Sequence changes in a minibinder against Rhodospirillum rubrum Cas1

The target was CRISPR-associated endonuclease Cas1 1 from Rhodospirillum rubrum.

Target sequence: MADPAFVPLRPIAIKDRSSIVFLQRGQLDVVDGAFVLIDQEGVRVQIPVGGLACLMLEPGTRITHAAIVLCARVGCLVIWVGERGTRLYAAGQPGGARADRLLFQARNALDETARLNVVREMYRRRFDDDPPARRSVDQLRGMEGVRVREIYRLLAKKYAVDWNARRYDHNDWDGADIPNRCLSAATACLYGLCEAAILAAGYAPAIGFLHRGKPQSFVYDVADLYKVETVVPTAFSIAAKIAAGKGDDSPPERQVRIACRDQFRKSGLLEKIIPDIEEILRAGGLEPPLDAPEAVDPVIPPEEPSGDDGHRG

Starting minibinder sequence: MSFLELYREFIKKFGGNLGLFDKFSDEDDLIRYLNETAKDAIKKGYPEEDVRRLAKLLLAVYRIFK

However plausible they seem, all structures and binding effects described here were computed, not measured.

1. The first mutant changed Ile11 to His in binder helix 1, where the isoleucine had rested against target Leu270 and Glu271. The modelled interaction got much weaker, so the starting design remained the parent sequence. His11 hydrogen-bonded to Glu271 but no longer touched Leu270, and binder Asn17 lost its own hydrogen bonds to Glu271. The new bond was probably poor compensation for giving up a hydrophobic contact and disturbing the Asn17 loop.

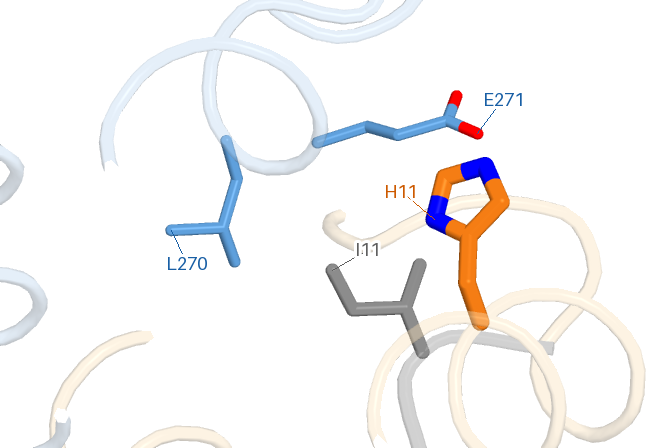
Ile11 to His beside target Leu270 and Glu271, with the old side chain in gray, the new one in orange and target residues in blue. Throughout, dashed lines are the polar contacts of just the one model drawn; some don't hold up in repeat predictions, and the text doesn't count them.

2. Next came Tyr7 to His, also in helix 1. The tyrosine had hydrogen-bonded to the backbone of target Leu270 and lain against Glu271, Ile274 and Pro275. The modelled interaction got stronger, and this mutant became the parent sequence. His7 kept only the contacts with Glu271 and Ile274, so the contacts alone did not explain the gain. A compact polar ring may simply have fitted this partly charged spot more comfortably.

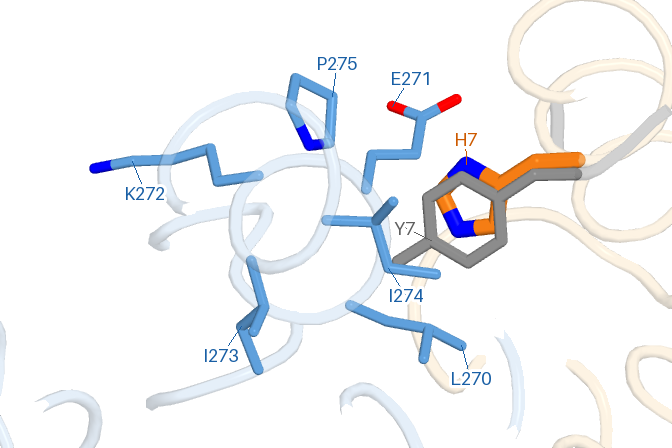
Tyr7 to His, with target Leu270, Glu271, Ile274 and Pro275.

3. Leu54 to Ile and Leu58 to Pro were made together in helix 4, where the leucines had only grazed target Ala200 and Leu270, respectively. The pair strengthened the modelled interaction, and both changes were carried forward. Ile54 brushed target Ala200 and Ile274, while Pro58 had no lasting contact. Binder Val61 settled against target Leu270, as in the starting design, and binder His7 left Glu271. Proline usually strains a helix, so a local adjustment in shape was possible, but neither change could be credited separately.

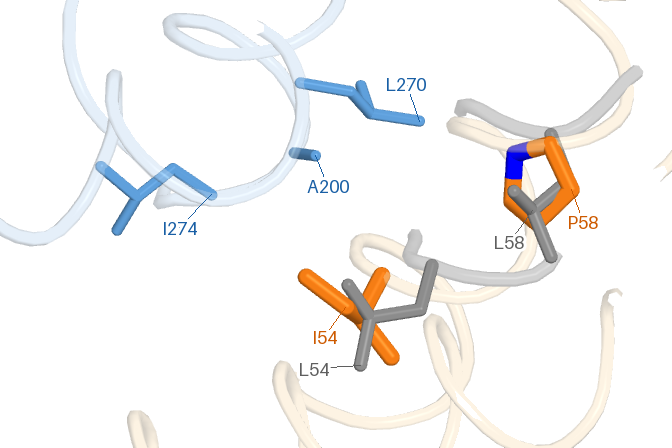
Leu54 to Ile and Leu58 to Pro, with target Ala200, Leu270 and Ile274.

4. Ser2 to Thr altered a residue ahead of helix 1 that had lightly touched target Asp291. The modelled interaction stayed about the same, and the parent sequence was kept. Thr2 made no persistent contact, although the binder shifted and its Leu18 reached target Arg261. This peripheral position seemed to contribute little with either side chain.

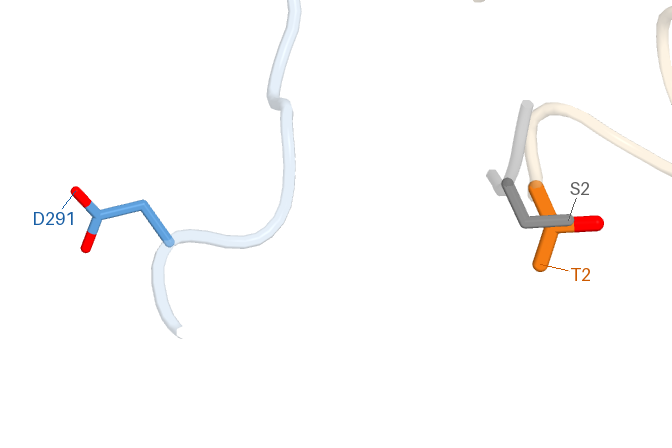
Ser2 to Thr near target Asp291.

5. This mutant combined Phe3 to Leu with His7 to Leu in helix 1. Phe3 had sat against target Arg101, Ala201 and Ile274, and His7 against Ile274. The result was a much weaker modelled interaction, and both changes were dropped. Leu3 fell short of Ile274, whereas Leu7 still touched it. Binder Leu4 lost target Glu278, and binder Ile54 gained Ala200. Replacing flat rings with branched side chains may have loosened the fit of helix 1, though this mutant could not show which change mattered.

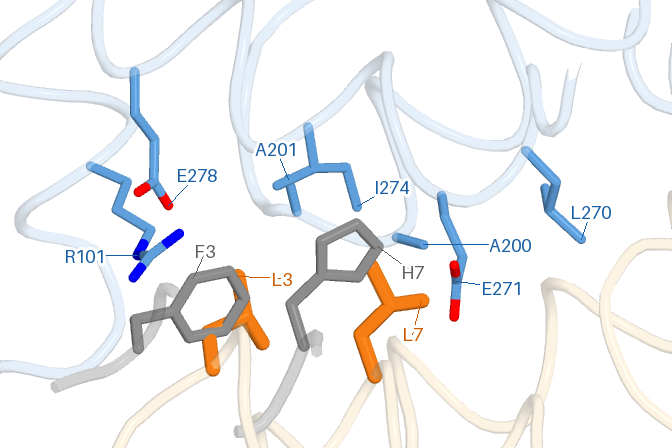
Phe3 to Leu and His7 to Leu, with target Arg101, Ala201, Ile274 and Glu278.

6. Phe3 to Leu was then tried alone, removing the ring that lay against target Arg101, Ala201 and Ile274. The modelled interaction was essentially unchanged, so the parent sequence stood. Leu3 again lost Ile274 and binder Leu4 again lost target Glu278, but Leu4 now reached Ile274, and binder His7 hydrogen-bonded to the backbone of target Leu270. This pointed to His7 to Leu as the damaging part of the previous mutant, at least alongside Leu3. Hydrophobic contact was apparently not enough at position 7.

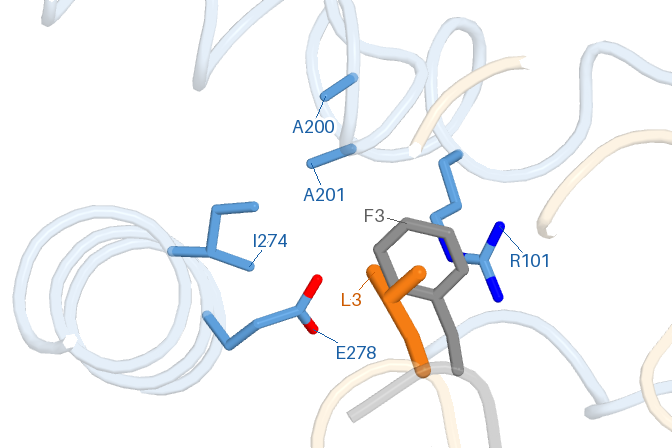
Phe3 to Leu, with target Arg101, Ala201 and Ile274.

7. Leu18 to Val, in the loop after helix 1, was paired with Arg53 to Asp in helix 4. Leu18 had contacted target Phe264 and Arg265, and Arg53 had lain along target Ala200 and Gly202. The modelled interaction weakened sharply, and neither change was kept. Val18 retained only Arg265 and Asp53 only Ala200. The binder moved, its Leu57 traded target Ala200 for Ala197, and its Phe65 lost a backbone hydrogen bond to target Arg261. Shorter reach at either position could have been responsible, as could the charge reversal.

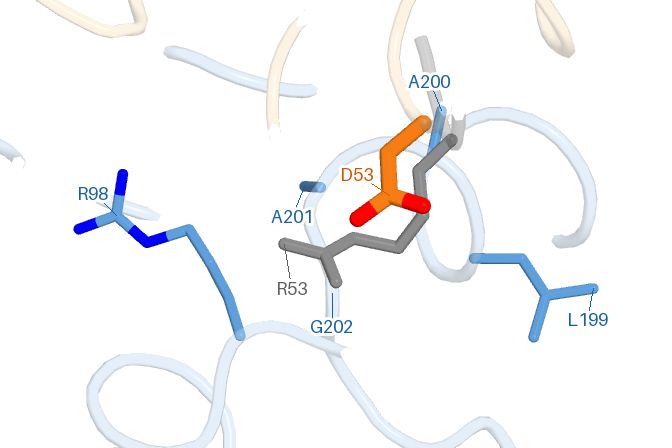
Arg53 to Asp, with target Arg98, Ala200 and Gly202.

8. Lys39 to Arg in helix 3 and Glu48 to Arg in helix 4 replaced residues that had no stable contact with the target. They made no appreciable difference to the modelled interaction and were not adopted. Neither arginine engaged the target, although binder Leu18 picked up target Arg261. Extra positive charge away from the interface appeared to offer nothing here.

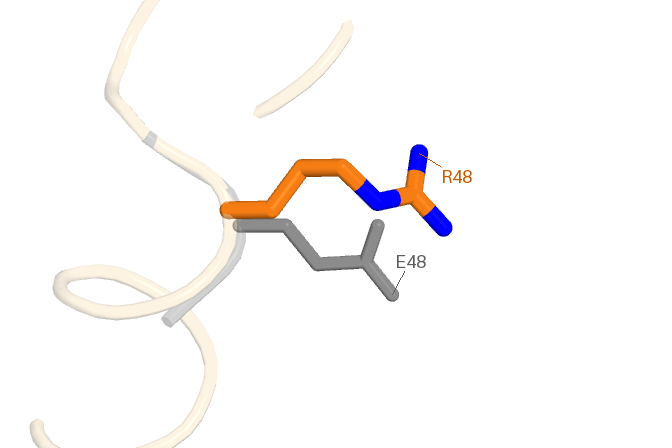
Glu48 to Arg, with no target residue near enough to be drawn.

9. Ala38 to Ser in helix 3 came with Leu57 to Phe in helix 4. Ala38 had made no regular contact, while Leu57 had nestled against target Ala196, Ala200 and Leu270. The modelled interaction got weaker, leaving the parent sequence in place. Phe57 kept those partners and added target Leu193, Ala197 and Ile274, and binder Arg53 gained Leu199. However, binder Phe3 lost Ile274, and binder Phe65 lost its backbone hydrogen bond to target Arg261. The larger ring may have won its contacts at the expense of others, though an effect of Ser38 on the fold could not be excluded.

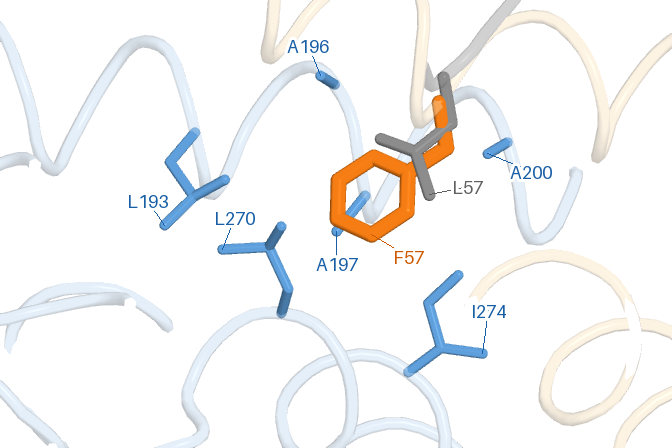
Leu57 to Phe among target Leu193, Ala196, Ala197, Ala200, Leu270 and Ile274.

10. Phe3 to Trp was combined with Glu49 to Gln in helix 4. Phe3 had touched target Arg101, Ala201 and Ile274, while Glu49 had touched target Ala97 and hydrogen-bonded to the backbone of Arg98. A much weaker modelled interaction followed, and the mutant was set aside. Trp3 kept the same partners, but Gln49 only skimmed Ala97 and Arg98, and binder Asn17 lost its hydrogen bond to the side chain of target Glu271. Either the bulk of the indole or the removal of a carboxylate, a good acceptor for a backbone amide, could have accounted for this.

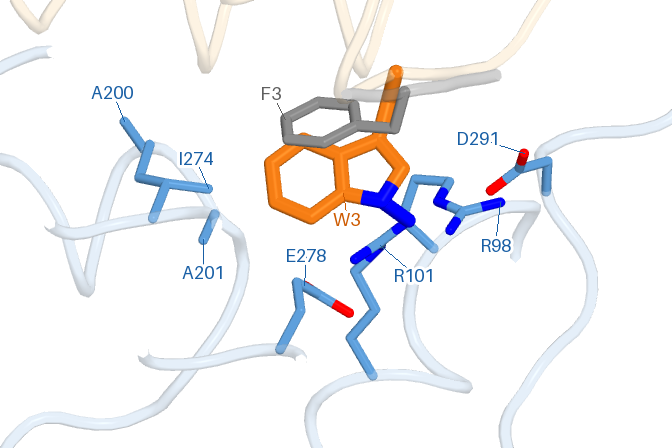
Phe3 to Trp, with target Arg101, Ala201 and Ile274.

11. His7 to Trp replaced the helix 1 residue that rested on target Ile274. This weakened the modelled interaction, so histidine stayed. Trp7 also touched Ile274, and the contacts offered no explanation. With tyrosine, tryptophan and apparently leucine all faring worse than histidine, the position seemed to prefer a side chain both modest in size and polar.

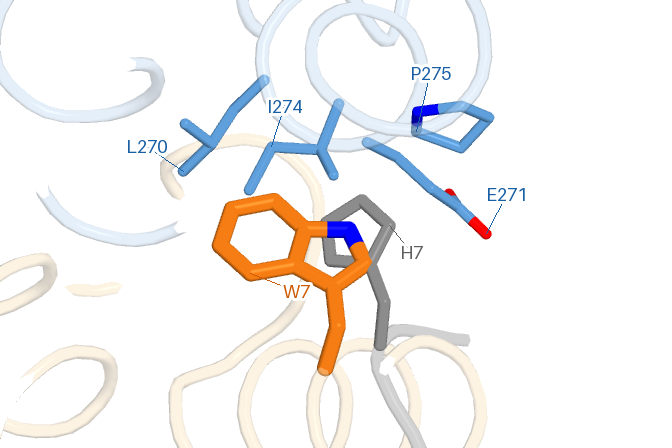
His7 to Trp, with target Leu270, Glu271, Ile274 and Pro275.

12. Arg53 to His was made alone, where the arginine had stretched across target Ala200 and Gly202. The modelled interaction came out weaker, and the parent sequence was retained. His53 touched only Ala200, and binder Asn17 sat less snugly against target Glu271. Aspartate had also missed Gly202, suggesting that arginine's length, and perhaps its charge, suited this edge of the site.

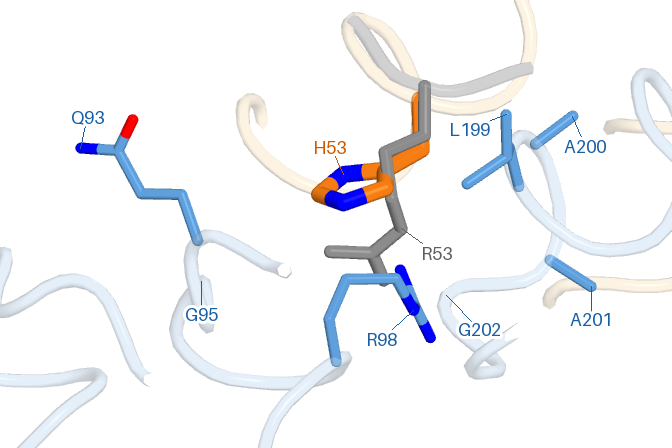
Arg53 to His, with target Arg98, Ala200 and Gly202.

13. Asn17 to Glu in the loop was joined by Phe65 to Trp at the end of helix 4. Asn17 had contacted target Gly268 and hydrogen-bonded to the backbone and side chain of Glu271. Phe65 had sat among target Cys189, Arg257, Cys260, Arg261 and Phe264, its backbone hydrogen-bonded to Arg261. The modelled interaction became far weaker, and both changes were discarded. Glu17 turned to target Arg265, plausibly repelled by Glu271. Trp65 lost Cys260 and the bond to Arg261, although it and binder Ile64 formed hydrogen bonds with Arg257. Both sites were rearranged, so the cost could not be assigned to one.

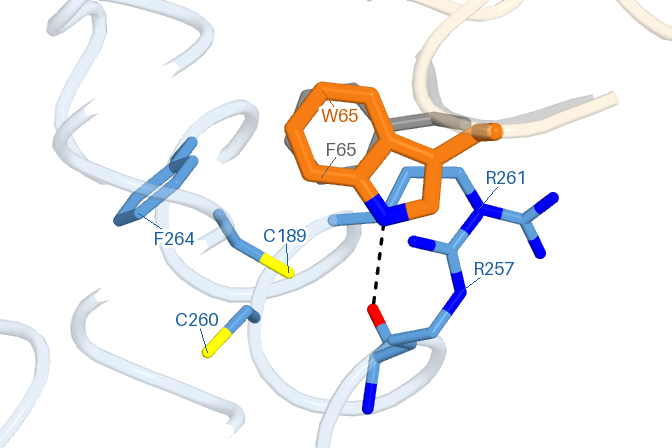
Phe65 to Trp, with target Cys189, Arg257, Cys260, Arg261 and Phe264.

14. Phe21 to Leu changed a helix 2 residue that had leaned on target Arg261. The modelled interaction held roughly level, and the parent sequence was kept. Leu21 still met Arg261. The backbone of binder Leu18 gained a hydrogen bond to target Arg265, while that of binder Phe65 lost its bond to Arg261. An aromatic ring seemed unnecessary for covering this arginine.

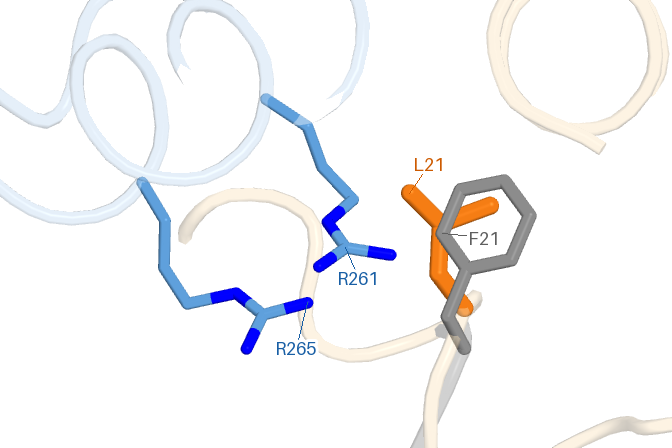
Phe21 to Leu near target Arg261 and Arg265, with the old binder overlaid on the new pose.

15. Asn17 to Ala was made with Arg53 to Asn. Asn17 had touched target Gly268 and hydrogen-bonded to Glu271, and Arg53 had contacted target Ala200 and Gly202. The modelled interaction was much weaker, and the changes were not kept. Ala17 had no consistent contact, Asn53 reached only Ala200, and binder Phe65 lost its backbone bond to target Arg261. Alanine's side chain cannot hydrogen-bond and asparagine lacks arginine's reach, so both may have contributed.

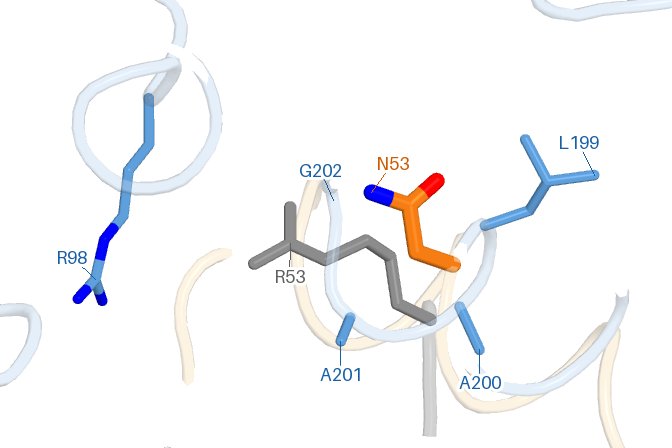
Arg53 to Asn, with target Arg98, Ala200 and Gly202.

The best design overall was the third mutant, carrying Tyr7 to His, Leu54 to Ile and Leu58 to Pro. Its modelled interaction was stronger than that of the starting design, and its interface was predicted with confidence.

Final sequence: MSFLELHREFIKKFGGNLGLFDKFSDEDDLIRYLNETAKDAIKKGYPEEDVRRIAKLPLAVYRIFK

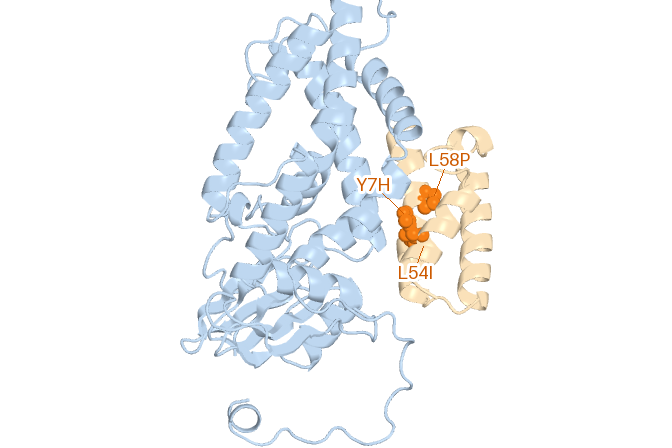
The final complex, with the target in pale blue, the binder in pale orange and the side chains of His7, Ile54 and Pro58 as orange spheres.

The predictions favored a binder that covered the target's hydrophobic surface around Ala196, Ala200, Ala201, Leu270 and Ile274 with nonpolar side chains: Phe or Leu at binder position 3, Ile11, Leu57 and Val61. At position 7 they preferred a compact polar histidine, and they favored Ile54 and Pro58 as a pair. Around target Arg261 and Phe264, the best design used binder Leu18 and Phe65, with Phe or Leu serving about equally at position 21.

The favored polar contacts were binder Asn17 with target Glu271, binder Glu49 with the backbone of target Arg98, and the long binder Arg53 reaching target Gly202. Binder Asp22 also formed a salt bridge with target Arg265, but was never varied.

The predictions argued most directly against histidine at binder positions 11 and 53 and larger rings at position 7. Leucine at 7, acid or alanine at 17, shorter residues at 18 and 53, glutamine at 49 and extra bulk at 3, 57 or 65 also looked worth avoiding, though that evidence came from paired changes. Added contacts did not reliably strengthen the modelled interaction, particularly when existing ones were lost along the way.